The target was EKC/KEOPS complex subunit PCC1 from Saccharomyces cerevisiae.

Target sequence (residues cited without a prefix): MTSKREKSLDHTLELKIPFETERQATIATKVLSPDPILKPQDFQVDYSSEKNVMLVQFRSIDDRVLRVGVSSIIDSIKTIVEAMDVLS

Starting antibody Fv (heavy chain H: and light chain L:, each numbered sequentially): VH: QVQLVQSGAEVKKPGSSVKVSCKASGGTSKAYAISWVRQAPGQGLEYLGYIFILIGRTRYNQKFKGRVTITADKSTSTAYMELSSLRSEDTAVYYCARSLIFDEDGNYFDYWGQGTMVTVSS VL: DVVMTQSPLSLPVTLGQPASISCRSSQSLDDSFDDNLLYWFQQRPGQSPRRLIYKISNLDSGVPDRFSGSGSGTDFTLKISRVEAEDVGVYYCMQANLLSATFGQGTKLEIK

Structure prediction before any mutation:
Amino acid sequence: MTSKREKSLDHTLELKIPFETERQATIATKVLSPDPILKPQDFQVDYSSEKNVMLVQFRSIDDRVLRVGVSSIIDSIKTIVEAMDVLS
Amino acid sequence: QVQLVQSGAEVKKPGSSVKVSCKASGGTSKAYAISWVRQAPGQGLEYLGYIFILIGRTRYNQKFKGRVTITADKSTSTAYMELSSLRSEDTAVYYCARSLIFDEDGNYFDYWGQGTMVTVSS
Amino acid sequence: DVVMTQSPLSLPVTLGQPASISCRSSQSLDDSFDDNLLYWFQQRPGQSPRRLIYKISNLDSGVPDRFSGSGSGTDFTLKISRVEAEDVGVYYCMQANLLSATFGQGTKLEIK
């Protein structure tokens, strides 16, 4: 069995996003989580929540891919937060 | 106030595809999902999947994964469901329904479209 | 996957008499974080489904108070205190969360 060289996802970032309620953090985590089948090889994102805080952990092959991916996800988080404020 | 209006009935041959539209209007919230549910003649309701309009996130019933594609056009508040590789068993009325997934009052499937009959026959 | 099982599947009822429909889930729905709760829908002949009850026991706007929902865990019930002619149709329970939704098989209510 031959193994191939794996890419290193060693460029990382962590966001902690507080919500007003534990339910909001749980909903945001589930809505934002990607379909696990469609994971890109050069960029990974893991969502979790603890109490009212959503933790977002990014891993990427380089800083350019990291910046692009994080910016896109921050836009989605902003959209969700704004939607929650209108409903509250 | 809230309305979900679907595209018209379709007759399709086996092996082809169908794309049904669902336009949402009215209401004050933009934070909703559009779900798709079908009902074969004389049968019960069967969930296909949903799309959260604002960010385009989708989820699919595993039974239909690979044949169902749900998309949306946020600018027109319209969701689409495409079912490929049609079989006679796919003959059904296809409904869209709305959920306010951030609403604390549990607003899953609070409004339904009128239904779209899709007939698959030779 | 959560499986929802309704009984009875056919329910003939005399006008003015009570009716009761049971719905059972394959997994407990007592998860407060996921809002993994139970809903009831009515489908009159030739019409789209209409939501009657959300979150087990809350009546939707415009639903007559002769309808009520109850239950917890895996066992849920829809009751009609006095059946009227307009109640004819098929009744579905549904479990939903942010990831999926599952319907029961339906219970056809008829006037005998």
């Amino acid at each position: 069995m031959t193994s191939k060289r794996e890419k290193s996802l060693d460029h990382t970032l962590e966001l902690k996003i507080p919500f007003e309620t534990e339910r909001q953090a749980t909903i945001a985590t589930k809505v934002l989580s990607p379909d696990p089948i469609l994971k890109p090889q050069d960029f990974q994102v893991d969502y979790s929540s603890e109490k009212n805080v959503m933790l977002v952990q990014f891993r990427s092959i380089d800083d350019r891919v990291l910046r692009v991916g994080v910016s896109s996800i921050i836009d989605s988080i902003k959209t969700i937060v704004e939607a929650m404020d209108v409903l509250s | 106030q809230v309305q979900l209006v679907q595209s018209g009935a379709e007759v399709k041959k086996p092996g082809s595809s169908v794309k049904v539209s669902c336009k949402a209007s009215g209401g004050t919230s933009k934070a909703y999902a559009i779900s798709w549910v079908r009902q074969a003649p004389g049968q019960g309701l069967e969930y296909l999947g949903y799309i959260f309009i604002l960010i385009g996130r989708t989820r699919y019933n595993q039974k239909f994964k690979g044949r169902v594609t749900i998309t949306a056009d946020k600018s027109t508040s319209t969701a689409y469901m495409e079912l490929s590789s049609l079989r006679s068993e796919d003959t059904a009325v296809y409904y869209c329904a709305r959920s306010l997934i951030f609403d604390e009052d549990g607003n899953y499937f609070d409004y339904w479209g009128q239904g779209t009959m899709v007939t698959v026959s030779s | 996957d959560v499986v929802m099982t309704q009984s009875p599947l056919s329910l003939p009822v005399t006008l003015g008499q009570p009716a009761s429909i049971s719905c059972r889930s394959s997994q407990s729905l007592d998860d407060s974080f996921d809002d993994n709760l139970l809903y009831w829908f009515q489908q009159r002949p030739g019409q789209s489904p209409r939501r009657l009850i959300y979150k087990i026991s809350n009546l939707d706007s415009g639903v007559p108070d002769r309808f009520s929902g109850s239950g917890s865990g895996t066992d849920f019930t829809l009751k009609i205190s006095r059946v009227e002619a307009e109640d004819v149709g098929v009744y579905y329970c549904m479990q939903a969360n942010l990831l999926s939704a599952t319907f029961g098989q339906g219970t056809k209510l008829e006037i005998k």

All structures and outcomes here were computed by prediction, and none was measured in an experiment.

## Trial 1: H:F102L

Our model estimated that H:F102L, in CDR-H3, boosted binding. Phenylalanine had lain against a hydrophobic patch formed by target I27, I80, A83, M84 and L87. Leucine kept only I80 and M84, but H:E104 gained a hydrogen bond to target T21 and contact with Q24, while L:D35 formed a salt bridge with target K30. The smaller side chain may have let nearby polar groups settle closer. This variant became the incumbent, the design on which further substitutions were made.

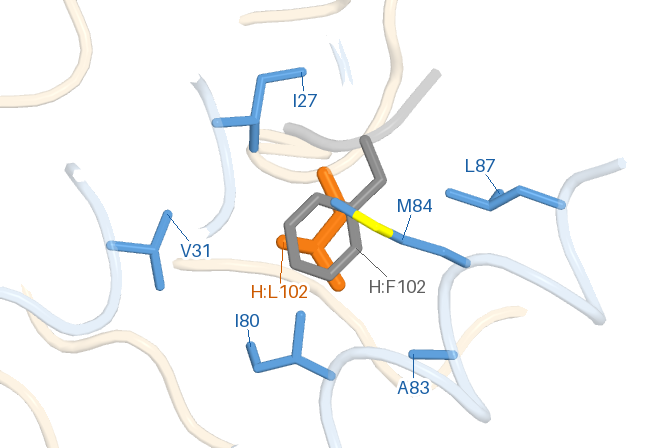
H:F102L is shown with the old side chain in gray, the new one in orange and target residues, including I27, I80 and M84, in blue. In every panel, a dashed line is a polar contact in that particular model; the text follows the consensus of the predictions, so the two can differ.

## Trial 2: H:R57W/L:L98T

The H:R57W/L:L98T variant was predicted to lose much of its affinity. In CDR-H2, H:R57 had hydrogen-bonded to the backbone of target L32, whereas tryptophan rested against V31, L32 and S76. In CDR-L3, threonine added a hydrogen bond to target K30 but gave up leucine's contact with I27. H:R59 also lost its bond to the K30 backbone. Losing backbone bonds may have been costly, although neither substitution could be blamed separately. The incumbent stayed.

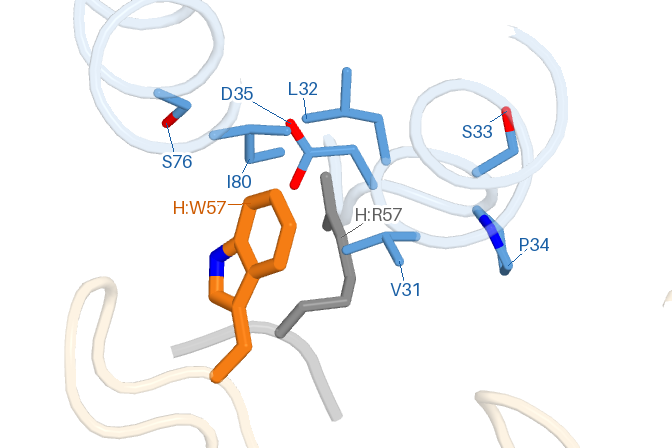
H:R57W is shown near target V31, L32 and S76.

## Trial 3: L:F33Y

Under L:F33Y, in CDR-L1, the modelled interaction was essentially unaffected. Phenylalanine had made no stable target contact. Tyrosine hydrogen-bonded to target E22, made a backbone hydrogen bond with R23 and touched T26. Elsewhere, however, H:I55 lost target S76 and T79, and H:I101 lost V31, so polar gains may have been offset by poorer packing. The substitution was not kept.

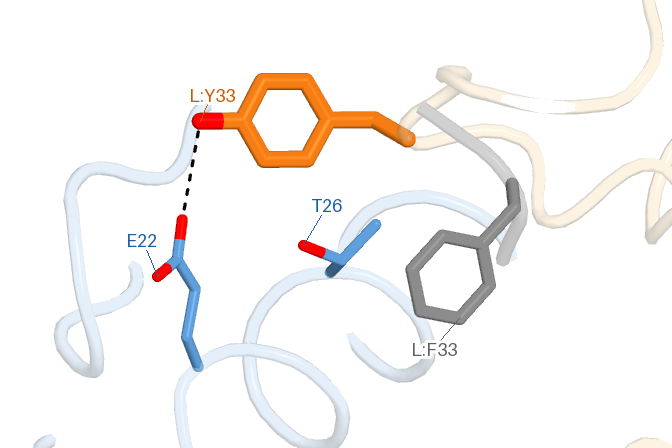
L:F33Y is shown beside target E22 and T26, with the old binder laid onto the new pose.

## Trial 4: H:R57L/H:L102Y

The prediction for H:R57L/H:L102Y was that binding fell sharply. Leucine could not supply arginine's side-chain hydrogen bond to the target L32 backbone, and tyrosine put a large ring and a hydroxyl where H:L102 had met target I80 and M84. The variant could not be placed reliably on the target, so these remained chemical conjectures. Both substitutions were discarded.

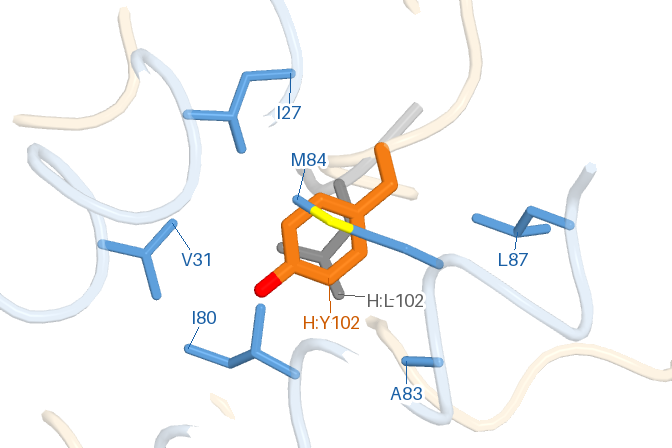
H:L102Y is shown with target I27, I80 and M84.

## Trial 5: H:F52W/H:L102W

For H:F52W/H:L102W, we expected binding far weaker than the incumbent's. In CDR-H2, H:W52 added target A83 to phenylalanine's contacts with V31 and I80. H:W102 spread beyond target I80 and M84 to I27, A28, V31 and L87, but H:E104 lost its hydrogen bond to T21. The two bulky rings touched more of the target yet perhaps disturbed the fit of their neighbours. The incumbent was retained.

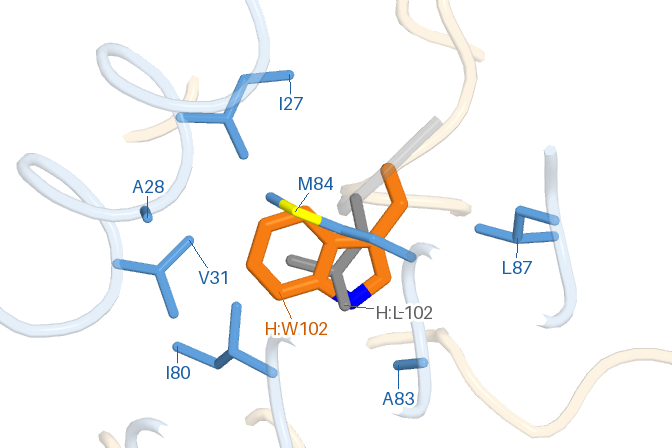
H:L102W is shown among target I27, A28, V31, I80, M84 and L87.

## Trial 6: H:I55L/L:D35L

Our model estimated that H:I55L/L:D35L boosted binding slightly. In CDR-H2, moving the side-chain branch outward preserved contact with target S76 and T79 and added I80. In CDR-L1, leucine exchanged aspartate's salt bridge with target K30 for packing against R23, T26 and I27. Both leucines plausibly suited the nonpolar parts of these helical surfaces, but this trial did not separate their contributions. The pair entered the incumbent.

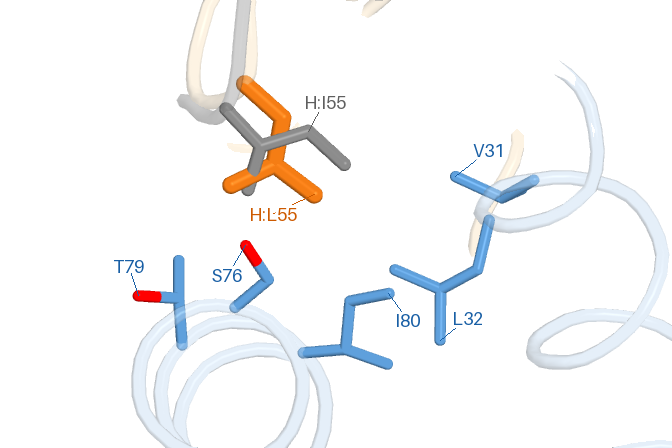
H:I55L is shown beside target S76, T79 and I80.

## Trial 7: H:E104Q/L:L98W

The H:E104Q/L:L98W variant was predicted to keep the incumbent's affinity. In CDR-H3, glutamine retained glutamate's hydrogen bond to target T21 and its backbone bond with R23, suggesting that these did not require a negative charge. L:W98 met the same target residues as leucine, I27, K30 and V31, so its extra bulk reached no new partner. Neither substitution was carried forward.

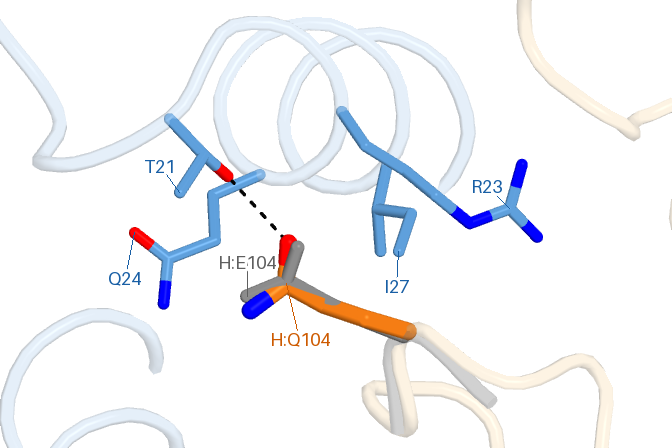
H:E104Q is shown with target T21, R23 and Q24.

## Trial 8: H:L54I/H:L102F

Under H:L54I/H:L102F, the modelled interaction was disfavoured. Isoleucine in CDR-H2 touched target T79, as leucine had. The restored H:F102 added target I27, V31 and A83 to I80 and M84, but H:E104 lost its bond to T21, and both H:F52 and H:I101 lost V31. Together with trial 1, this pointed to the ring as the likelier cause. The incumbent stood.

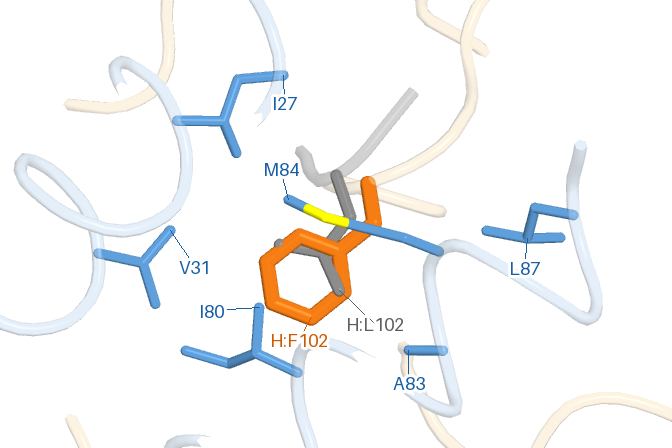
H:L102F is shown among target I27, V31, I80, A83 and M84.

## Trial 9: H:F52L/L:F33Y

The prediction for H:F52L/L:F33Y was that binding rose slightly. H:L52 only grazed target V31, against which phenylalanine had packed, while L:Y33 turned a marginal contact with target T26 into a firmer one. H:A31 also gained target A83 and L87. Since L:F33Y alone had been neutral in an earlier background, the benefit may have come from the smaller H:L52 or from the combination. This variant became the incumbent.

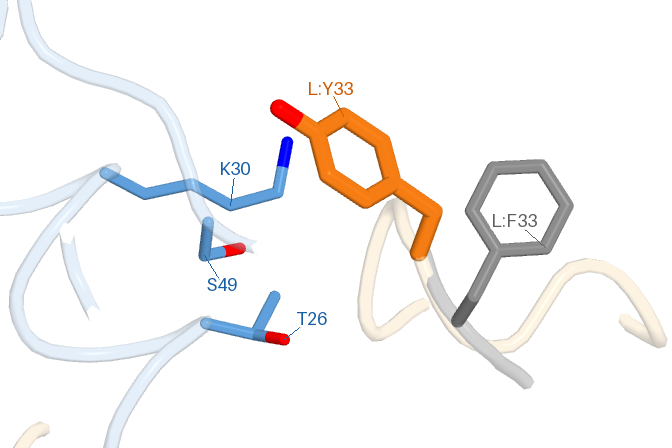
L:F33Y is shown near target T26 and K30.

## Trial 10: L:L37N

For L:L37N, in CDR-L1, we expected binding on par with the incumbent's. Leucine and asparagine both merely brushed target R23, and a new hydrogen bond from H:E104 to target Q24 brought no evident benefit. The position was probably too peripheral for its polarity to matter much. Leucine was retained.

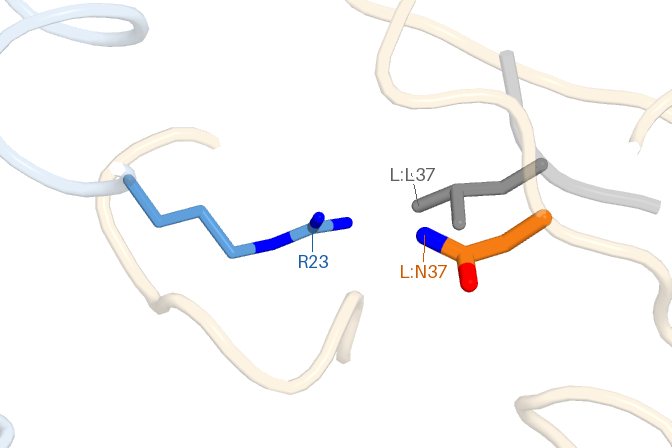
L:L37N is shown beside target R23.

## Trial 11: H:A31Y

Our model estimated that H:A31Y, in CDR-H1, did not appreciably change binding. Alanine had touched target A83 and L87, whereas tyrosine lay against E82, A83 and V86. This stretch of helix apparently had room for a ring but offered little reward for one. The incumbent kept alanine.

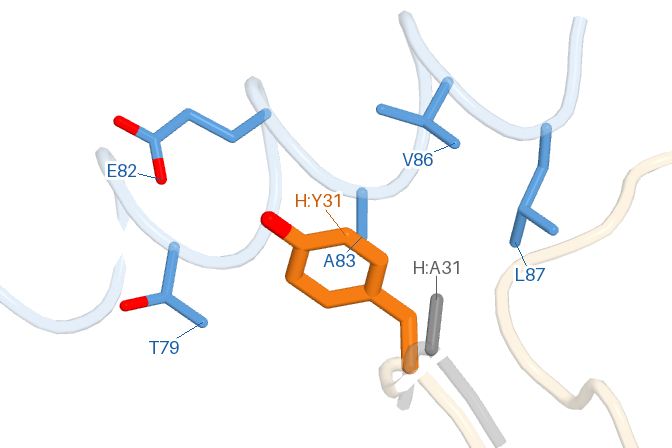
H:A31Y is shown with target E82, A83, V86 and L87.

## Trial 12: L:L35D

The L:L35D variant was predicted to hold about the same affinity. Restoring aspartate replaced packing against target R23, T26, I27 and K30 with a salt bridge to R23. Arginine and lysine carry charged tips on hydrocarbon stems, which may explain why either chemistry served. The result hinted that H:I55L had mattered more in trial 6, although the background had since changed. L:L35 stayed.

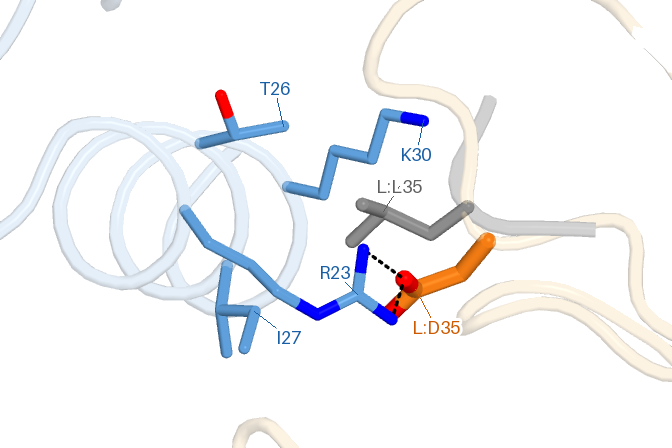
L:L35D is shown among target R23, T26, I27 and K30.

## Trial 13: H:L102I

Under H:L102I, the modelled interaction was disfavoured. In this incumbent, leucine contacted only target M84, and isoleucine added I27, A83 and L87. However, H:R57 lost its packing and backbone hydrogen bond with target L32, and H:A31 lost L87. Because the two side chains are isomers, shape was the likely problem: branching next to the backbone may have shifted how the heavy chain sat. The substitution was rejected.

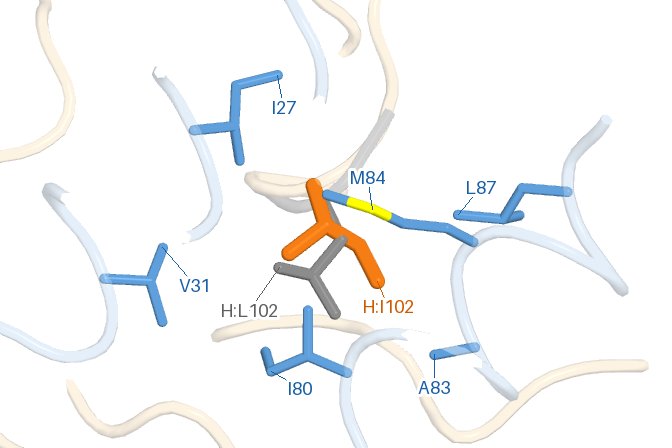
H:L102I is shown with target I27, A83, M84 and L87.

## Trial 14: H:L54I

For H:L54I, we expected binding to match the incumbent's. Both isomers rested against target T79, a contact apparently indifferent to where the side chain branched. This supported the inference that H:L102F had caused the decline in trial 8. The incumbent was unchanged.

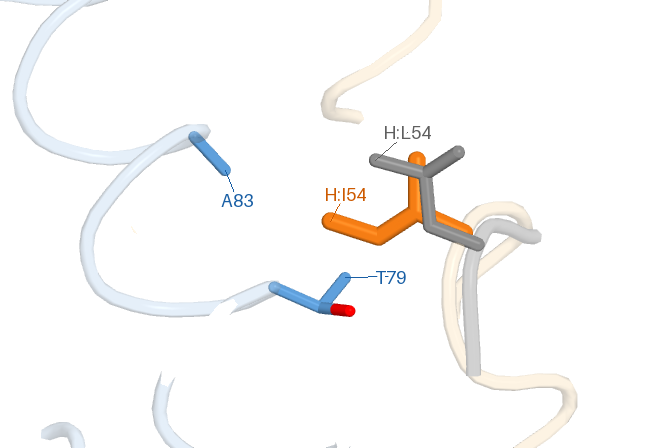
H:L54I is shown beside target T79 and A83.

## Trial 15: L:L98V

Our model estimated that L:L98V boosted binding slightly. Valine preserved leucine's contacts with target I27, K30 and V31. Meanwhile, H:R57 stopped packing against target L32 and gained hydrogen bonds to the backbone of V31 and S33. The shorter side chain may have allowed this adjustment while still covering the hydrophobic site. The substitution was kept.

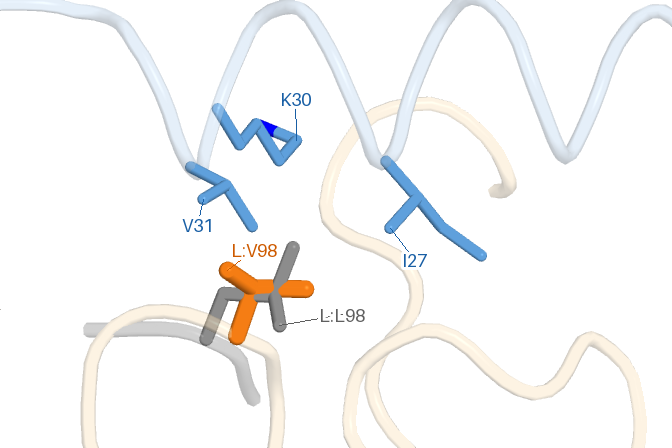
L:L98V is shown with target I27, K30 and V31.

## The final design and the target's preferences

The best design carried H:F52L/H:I55L/H:F102L/L:F33Y/L:D35L/L:L98V. It was predicted to bind far better than the starting design, and its interface was modelled with confidence.

Final sequence: VH: QVQLVQSGAEVKKPGSSVKVSCKASGGTSKAYAISWVRQAPGQGLEYLGYILILLGRTRYNQKFKGRVTITADKSTSTAYMELSSLRSEDTAVYYCARSLILDEDGNYFDYWGQGTMVTVSS VL: DVVMTQSPLSLPVTLGQPASISCRSSQSLDDSYDLNLLYWFQQRPGQSPRRLIYKISNLDSGVPDRFSGSGSGTDFTLKISRVEAEDVGVYYCMQANVLSATFGQGTKLEIK

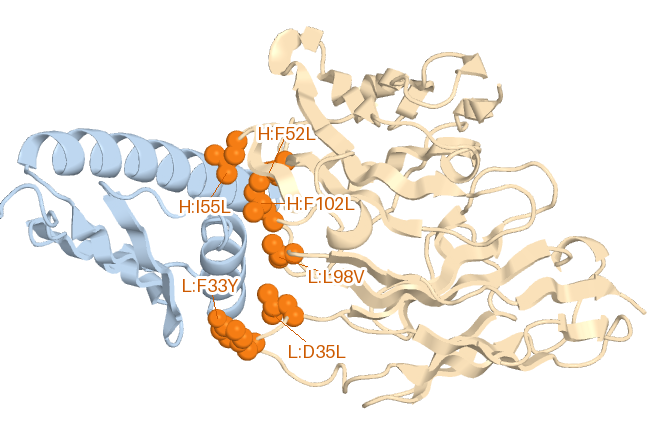
The whole final complex is shown with the target in pale blue, the binder in pale orange and the side chains that differ from the start as orange spheres.

The predictions favoured modestly sized aliphatic side chains against the helices of PCC1. The clearest preference was for H:L102, beside target M84, where leucine outperformed both phenylalanine and isoleucine. H:L55 covered target S76, T79 and I80, while L:V98, slightly preferred to leucine, covered I27, K30 and V31. Other positions were more permissive, accepting leucine or isoleucine at H:54, alanine or tyrosine at H:31, phenylalanine or tyrosine at L:33, and leucine or aspartate at L:35.

Around this packing, the favoured designs kept side chains able to form hydrogen bonds. In the final model, H:R57 and H:R59 engaged the target backbone at K30, V31 and S33, and H:E104 bonded to target T21, as glutamine also could.

The predictions argued against aromatic or beta-branched residues at H:102. They also counselled caution over replacing H:R57 or introducing H:W52 or L:T98, although those substitutions were tested only in pairs. Overall, a side chain that preserved its neighbours' hydrogen bonds tended to fare better than one that simply touched more of the target.